Student: The target is the addiction module toxin RelE from Planctomycetota: MAYRVEIDRQALKVMAGLPNKIQRQIAERIDSLADDPFPPDAEQIKGQVDIRRIRSGDYRIAYTIRKNILCVLVLRIGDRKDFYRYFDR
The starting antibody Fv, numbered sequentially along each chain, is: VH: EVQLQQSGAELVRPGASVKLSCTASGFTITKYYMHWVKQRPEQGLEWIGRIYPGDGDTEYDPSFQGKATITADTSSNTAYLELSSLTSEDTAVYYCTRGPYSFTIGLAYWGQGTSVTVSS VL: DIQMTQSPASLSASVGETVTITCRASGNIDRFLAWYQQKQGKSPQLLVYNANVLEDGVPSRFSGSGSGTQYSLKINSLQPEDFGSYYCQHADQYSLYTFGGGTKLEVK

The two are predicted to dock like this:
């Protein structure tokens, strides 16, 4: 049973600004969440109970899962250096 | 191999309706958005709308609301486009298409097209 | 509603030449732009998405560029199989999909 994948507009804009190979790698990792939103490298972000993160090279992909409607929402894509600043509030 | 096989050409009268089909192989349509595109003779491409067959959610270009109805049958892995109240402006080739990923950022896979001719 | 204006409407070129086709959006589309090739009597095929990412299997002589409202498709060293029609499209997950009017690329 597949999950519908949606990508927040700001995350999509970040992906669209990346080099071709990186965009493709990130897109493939996001696409795999449709089949399994719980890959082995998925970890909860500290202080964010409902937000998970996965990796693609130096990039991190934050997402949430709404199991009741079988939906994955990608919230943020960023370089590991800047990624966690999004969540310090 | 991802393939989209569309139904055959239609010759129909003004005022009638027609229902076109697009059967997918190599993937399950419930994972992807399925799109329909119109191309009138010697003209460009017009996006009609899309369906997410996994939950039946649809979206249409405003110019096709009331003209087009997009449905899907997940058991037959088939998407449909119904066109109502046909006029000569509906004479076109109709394509079904799918993006490269489960989320759409472009239209990567295309059916062969179905020609619809509306003549009196 | 975003309108896409594509130019030129037609273009004649010889095998081996380099050509550029442009697409202008009526407002900022944030690089959410795709390019398609359609050969006579055939279905369209995706060449580029997100302004500059080549679809798998597309030759490297094709390249896309641009940002904001101005975008281009460049074809280096035209091959006989490159003649046909080309379309741009504003395409993202959240916006209605709008095609440009097309460019017919003909052999000189």
């Amino acid at each position: 049973m597949a999950y519908r994948v949606e990508i927040d507009r700001q995350a999509l804009k970040v992906m669209a600004g990346l080099p071709n190979k990186i965009q493709r790698q990130i897109a493939e990792r996001i696409d795999s969440l449709a089949d399994d939103p719980f890959p082995p490298d998925a970890e909860q972000i500290k202080g964010q109970v409902d937000i998970r993160r996965i990796r693609s090279g130096d990039y991190r992909i934050a997402y949430t899962i709404r199991k009741n409607i079988l939906c994955v929402l990608v919230l943020r894509i960023g370089d590991r250096k800047d990624f966690y600043r999004y969540f310090d509030r | 191999e991802v393939q989209l096989q569309q139904s055959g050409a239609e010759l129909v009268r003004p005022g009638a309706s027609v229902k076109l089909s697009c059967t997918a192989s190599g993937f399950t349509i419930t994972k992807y958005y399925m799109h329909w595109v119109k191309q009138r003779p010697e003209q460009g491409l017009e996006w009609i709308g899309r369906i997410y067959p996994g939950d039946g959610d649809t979206e249409y270009d405003p110019s096709f609301q009331g003209k087009a109805t997009i449905t899907a049958d997940t058991s037959s892995n088939t998407a449909y486009l119904e066109l109502s109240s046909l006029t000569s402006e509906d004479t076109a080739v109709y394509y079904c298409t799918r993006g490269p990923y489960s989320f759409t950022i472009g239209l990567a896979y295309w059916g062969q097209g179905t020609s619809v001719t509306v003549s009196s | 509603d975003i309108q896409m204006t594509q130019s030129p409407a037609s273009l004649s070129a010889s095998v081996g030449e380099t050509v550029t086709i442009t697409c202008r959006a009526s407002g900022n589309i944030d690089r959410f732009l795709a390019w398609y090739q359609q050969k006579q009597g055939k279905s369209p095929q995706l060449l580029v998405y997100n302004a500059n990412v080549l679809e798998d299997g597309v030759p490297s002589r094709f390249s896309g560029s641009g940002s904001g409202t101005q975008y281009s498709l460049k074809i280096n060293s035209l091959q006989p199989e490159d003649f046909g029609s080309y379309y741009c499209q504003h395409a993202d997950q959240y916006s209605l999909y709008t095609f440009g009017g097309g460019t017919k690329l003909e052999v000189k």

Tutor: All structures and outcomes here are computed, so the verdicts reflect predicted interfaces rather than measured affinities.

Student: What does LC Y49->W do?

Tutor: The predicted effect is positive, and this candidate becomes the template. The framework tyrosine only grazes the target's R24, whereas tryptophan rests against both Q23 and R24. Its larger ring probably covers helix surface that tyrosine cannot reach.

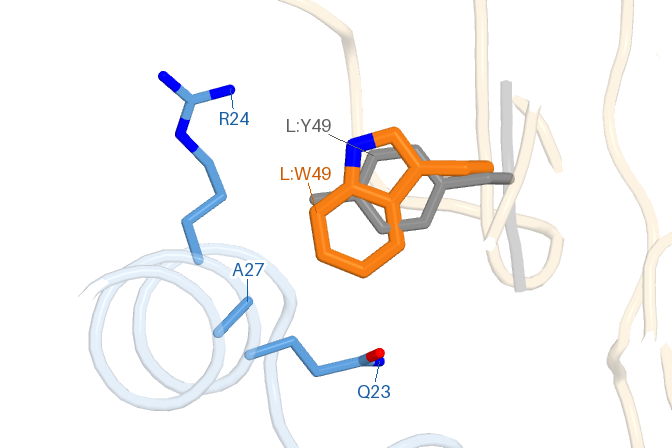
LC Y49->W near Q23, R24 and A27, with the old side chain gray, the new one orange and target residues blue. Here and below, any dashes link polar atoms that lie close in one sampled model; some don't hold up in repeat predictions, and the text doesn't count them.

Student: What about LC D30->E + LC F32->N?

Tutor: Computed binding goes down. In CDR-L1, D30 forms salt bridges with the target's R9 and K13, while F32 lies against L12, K13 and A16. Glutamate keeps the charge but loses the bridges, and asparagine merely brushes L12. LC W49 gains contact with the target's M15, but either loss could outweigh that.

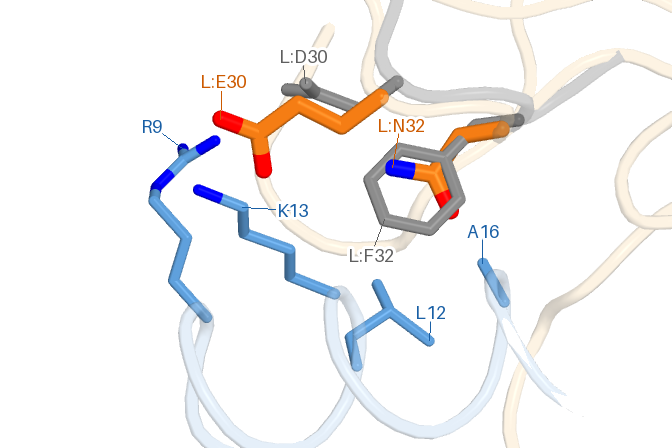
LC D30->E + LC F32->N with target residues R9, L12, K13 and A16.

Student: And HC S102->R, in CDR-H3?

Tutor: It is about level by the score, so the template stays. Serine hydrogen-bonds to the target's D31, and arginine adds salt bridges to D31 and D35. However, HC K31 loses its own bridge to D35, and HC Y33 its hydrogen bond to the target's R4. The gains and losses may cancel.

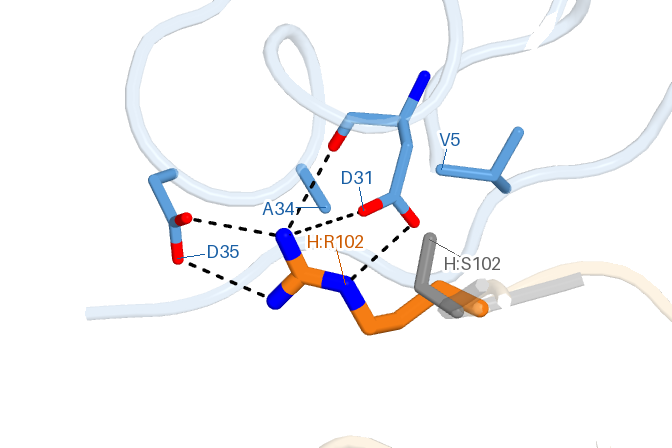
HC S102->R with target residues D31, A34 and D35.

Student: How does HC D57->E fare?

Tutor: The predicted effect is neutral, and D57 remains. Either acid at this CDR-H2 position lies against the target's R4 and forms a salt bridge with it, so the extra length seems to be tolerated.

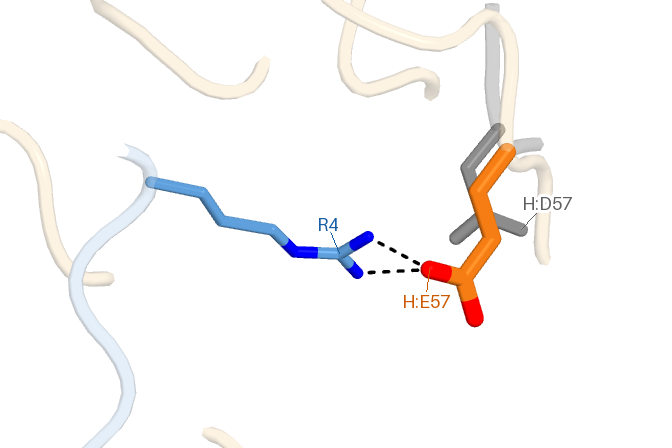
HC D57->E beside the target's R4.

Student: What happens with HC Y52->R + LC D56->R?

Tutor: The pair is computed to be highly unfavorable, with no reliable binding pose. In the template, HC Y52 rests against the target's R4, and LC D56 forms a salt bridge with its R24. Each replacement would put a positive charge near a target arginine, but this candidate cannot separate their effects.

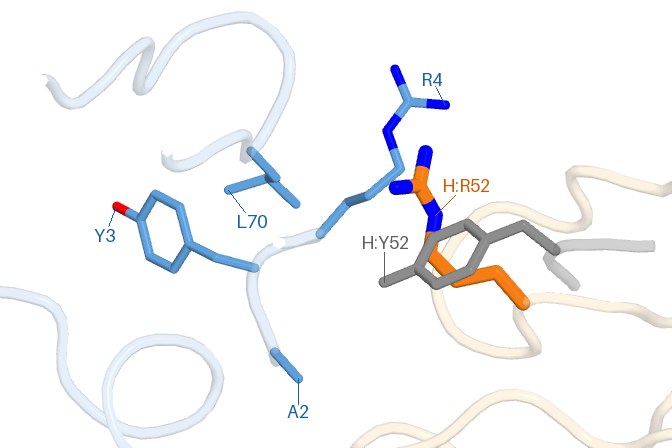
HC Y52->R with target residues A2, Y3 and R4.

Student: What about HC Y52->E alone?

Tutor: Computed binding falls sharply, and the placement of the antibody is again uncertain. An acid might seem a natural partner for the target's R4, but HC D55 and D57 already supply that charge. Glutamate lacks the flat ring that lies against the arginine, which may be the more important feature.

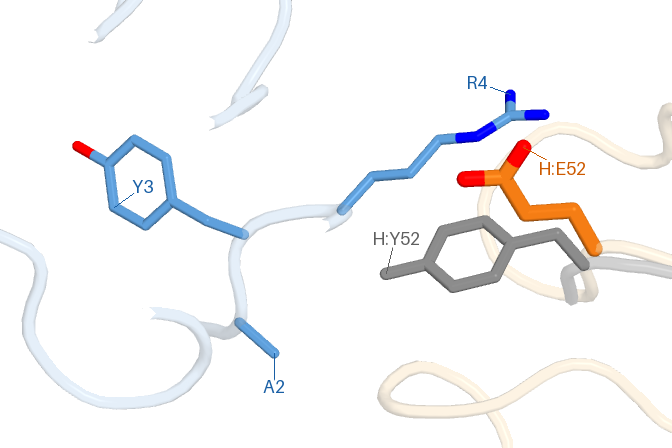
HC Y52->E, laid onto the template's pose, near the target's A2, Y3 and R4.

Student: And HC Y52->S?

Tutor: This is far inferior by the score, also without a dependable pose. Serine is uncharged and keeps a hydroxyl, so unwanted charge cannot explain every result here. All the replacements at this CDR-H2 position remove the ring, suggesting that its packing on the target's R4 helps anchor the complex.

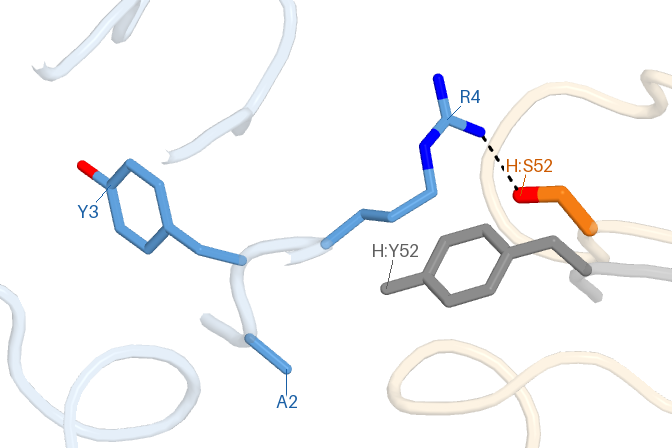
HC Y52->S beside target residues A2, Y3 and R4.

Student: What does HC F103->V do?

Tutor: The predicted effect is strongly negative. This CDR-H3 phenylalanine spans from the target's strand residue I7 to A27, I30 and D31 on a helix. Valine touches V5, I7 and I30 but misses A27 and D31, and is probably too small for the space. LC Q93 also loses its hydrogen bond to the target's I7 backbone.

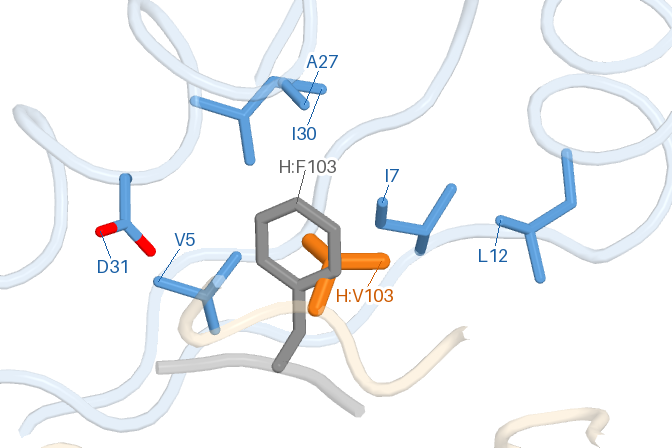
HC F103->V among the target's V5, I7, A27, I30 and D31.

Student: How does HC F103->L compare with the template?

Tutor: Computed binding drops steeply. Although larger than valine, leucine contacts the same target residues and likewise gives up A27 and D31. The bond from LC Q93 to I7 disappears again. Hydrophobicity alone appears insufficient, and the site seems to need the reach and shape of the ring.

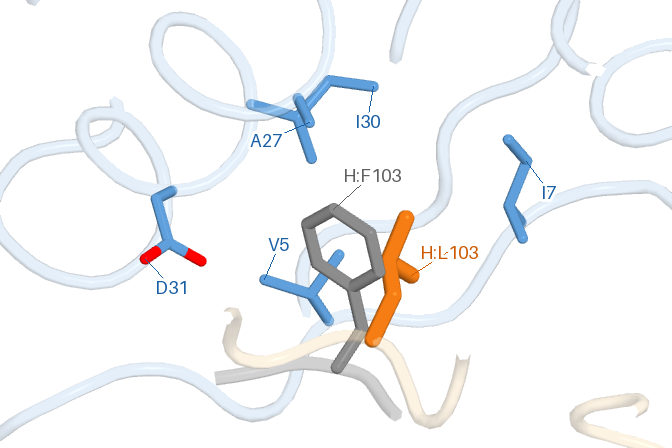
HC F103->L with target residues V5, I7, A27, I30 and D31.

Student: What about HC Y101->H?

Tutor: It is computed to be very unfavorable. The CDR-H3 tyrosine lies along the target's A27, E28 and D31, while histidine keeps A27 and D31 but loses E28. A smaller, more polar ring presumably covers this helix less well, though that modest change hardly explains so large a drop.

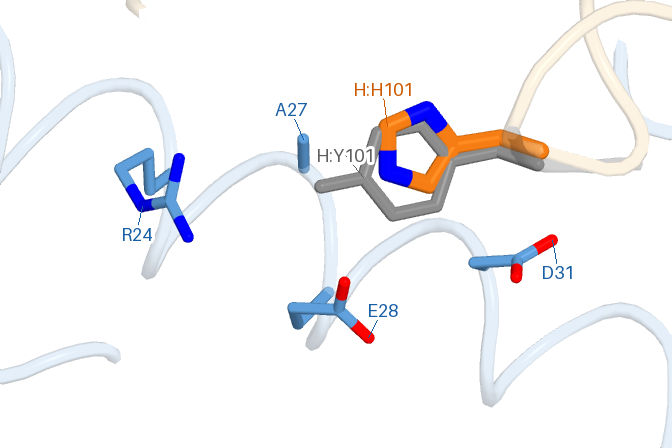
HC Y101->H beside the target's A27, E28 and D31.

Student: And HC D55->E?

Tutor: The predicted effect is negative. Glutamate keeps this CDR-H2 residue's salt bridge to the target's R4 and even adds packing against it, so the contacts don't account for the decline. The lengthening tolerated at HC 57 is disfavored here.

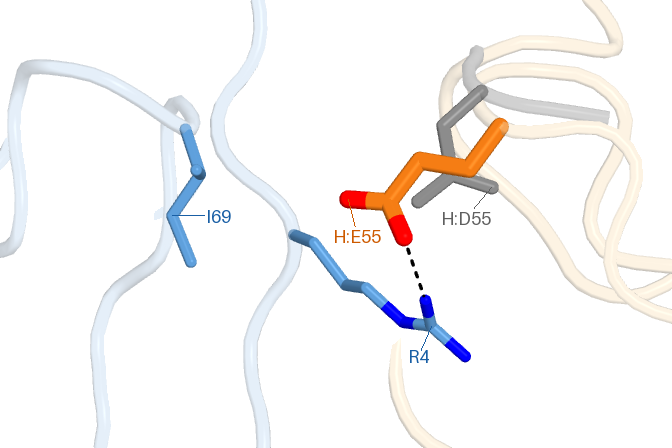
HC D55->E near the target's R4 and I69.

Student: What happens with HC K31->M?

Tutor: By the score, it is much inferior. In CDR-H1, lysine touches the target's A2 and forms a salt bridge with D35. Methionine has a similar length and keeps A2, but has no charge to pair with the acid, which is the likely cost. LC N50 also loses contact with the target's A16.

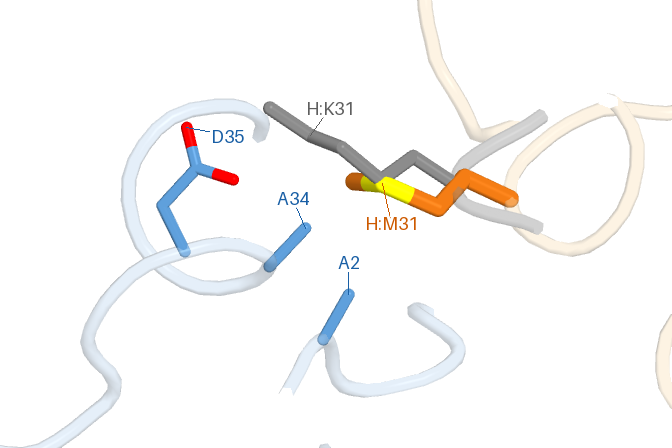
HC K31->M with target residues A2, A34 and D35.

Student: How about HC Y33->S + HC Y52->E?

Tutor: Computed binding goes far down, and no pose can be trusted. Both tyrosines engage the target's R4 in the template, Y33 by a hydrogen bond from CDR-H1 and Y52 by packing. Since HC Y52->E is already very damaging alone, this says little about the serine.

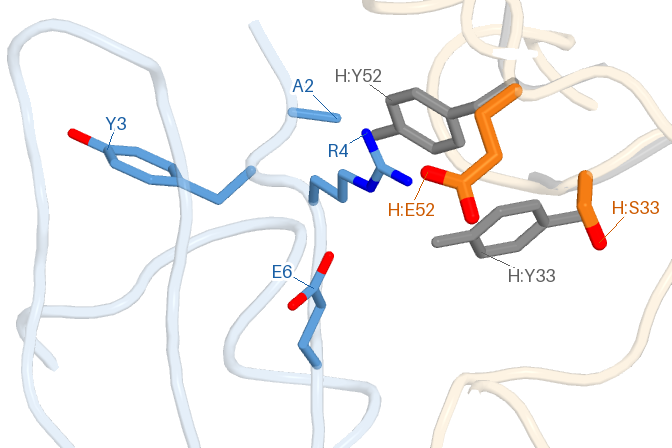
HC Y33->S + HC Y52->E, laid onto the template's pose, near the target's Y3, R4 and E6.

Student: What does LC N52->K do?

Tutor: It is computed to be favorable and joins LC W49 in the template. The CDR-L2 asparagine bonds to the target's N20 through its own backbone. Lysine keeps that and adds hydrogen bonds to N20 and the backbone of L18, although LC Y94 loses contact with the target's R9. The long side chain probably helps by reaching polar groups where a target loop enters a helix.

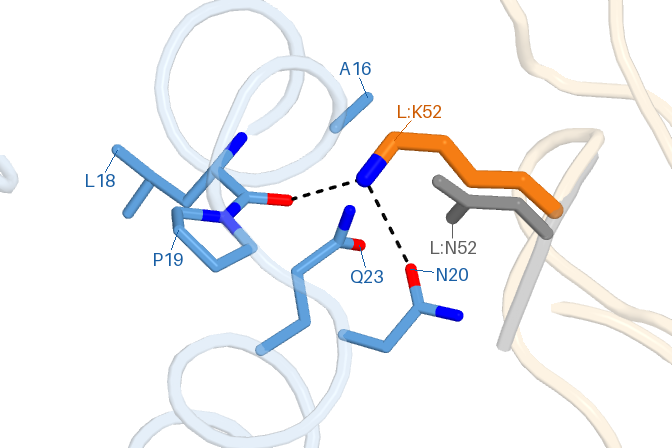
LC N52->K beside the target's L18, P19 and N20.

Student: And HC Y101->K?

Tutor: The predicted effect is negative by a wide margin. Lysine gains a salt bridge with the target's D35 and still touches D31, but abandons A27 and E28. As with histidine, less of the helix is covered, which suggests that tyrosine's broad contact is worth more than a new charge pair.

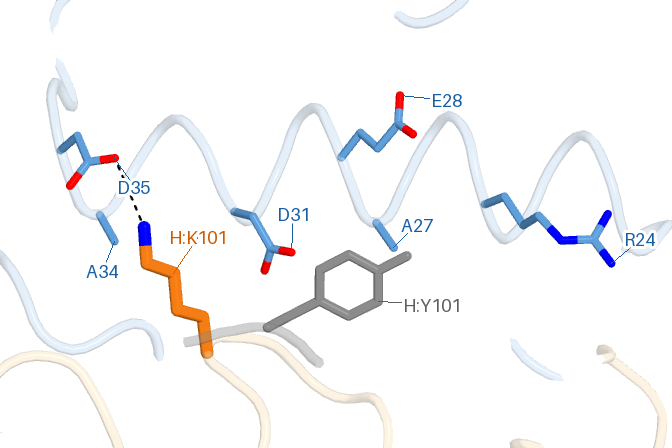
HC Y101->K with target residues A27, E28, D31 and D35.

Student: What about HC F103->N + LC W49->H?

Tutor: This candidate is greatly inferior by the score, and its pose is unresolved. It puts smaller, more polar residues in place of the phenylalanine at the target's I7, A27 and I30 and the tryptophan at Q23 and R24. Earlier results make both losses plausible causes, but their shares are unknown.

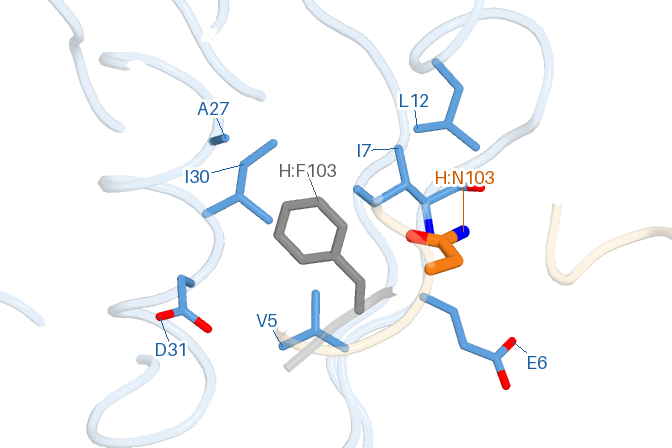
HC F103->N, laid onto the template's pose, among the target's I7, A27, I30 and D31.

Student: How does HC Y33->E + LC D92->N fare?

Tutor: Computed binding declines severely, leaving no credible pose. The pair replaces the tyrosine that hydrogen-bonds to the target's R4 and neutralizes the CDR-L3 acid that pairs with its R9. Asparagine cannot form that salt bridge, but neither replacement is isolated, so either could be responsible.

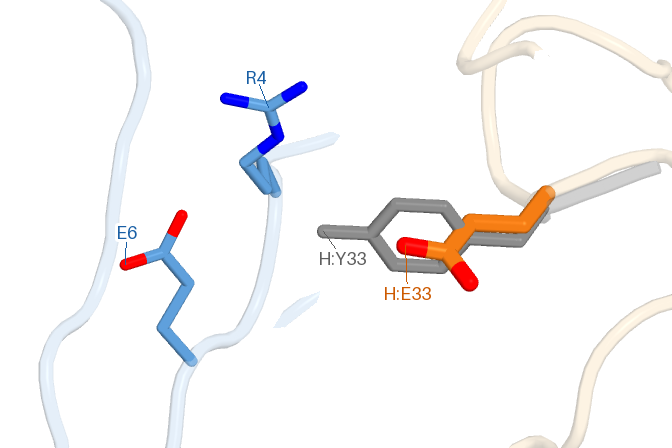
HC Y33->E, laid onto the template's pose, near the target's R4 and E6.

Student: And HC I105->L + LC Q93->E?

Tutor: The predicted effect is positive, and both enter the template. In CDR-H3, isoleucine has no consistent target contact, while leucine, branching farther out, reaches the hydrophobic M15. In CDR-L3, glutamate gives up glutamine's hydrogen bonds to the target's V5 and I7 backbone and only skims E6 and I7. LC Y94 also regains contact with the target's R9. The added packing may outweigh the lost bonds, but neither replacement can be credited alone.

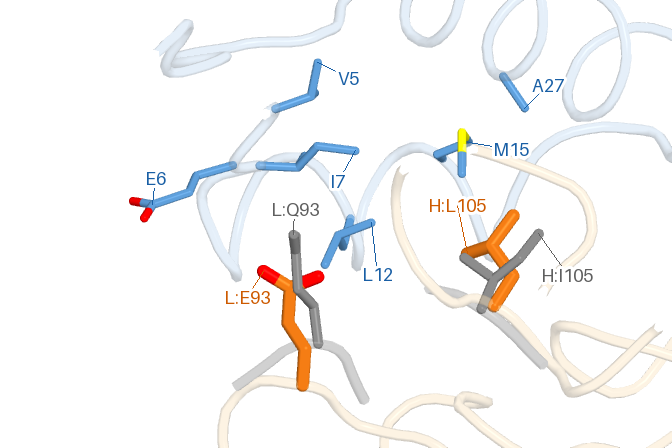
HC I105->L + LC Q93->E with target residues V5, E6, I7 and M15.

Student: Which design is best overall?

Tutor: The one carrying LC Y49->W + LC N52->K + HC I105->L + LC Q93->E. It is far superior to the start by the score, and its interface is predicted with confidence.
Its sequence is: VH: EVQLQQSGAELVRPGASVKLSCTASGFTITKYYMHWVKQRPEQGLEWIGRIYPGDGDTEYDPSFQGKATITADTSSNTAYLELSSLTSEDTAVYYCTRGPYSFTLGLAYWGQGTSVTVSS VL: DIQMTQSPASLSASVGETVTITCRASGNIDRFLAWYQQKQGKSPQLLVWNAKVLEDGVPSRFSGSGSGTQYSLKINSLQPEDFGSYYCQHADEYSLYTFGGGTKLEVK

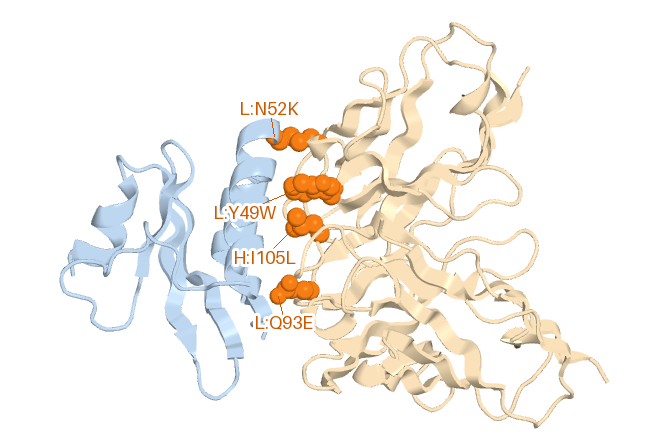
The final complex, with the target pale blue, the binder pale orange and the side chains that differ from the start as orange spheres.

Student: So what does this target want from a binder?

Tutor: The predictions favor large aromatic side chains at the main contacts: HC F103 between the target's I7 and the helix bearing A27 and I30, HC Y101 along that helix, HC Y52 against R4, and LC W49 over Q23 and R24.

Around them, they favor complementary charges: HC K31 for the target's D35, and aspartate at HC 55 with either acid at HC 57 for R4. LC K52 suits the polar groups of the target's L18 and N20. With evidence only from paired replacements, they also support keeping LC D30, F32 and D92 along the helix bearing R9 and K13, keeping HC Y33 at R4, and adopting HC L105, which reaches M15, together with LC E93.

They argue against shrinking the rings or trading them for charges, removing the charge at HC 31, and lengthening the acid at HC 55. An extra salt bridge brings no predicted gain here when existing contacts are lost along with it.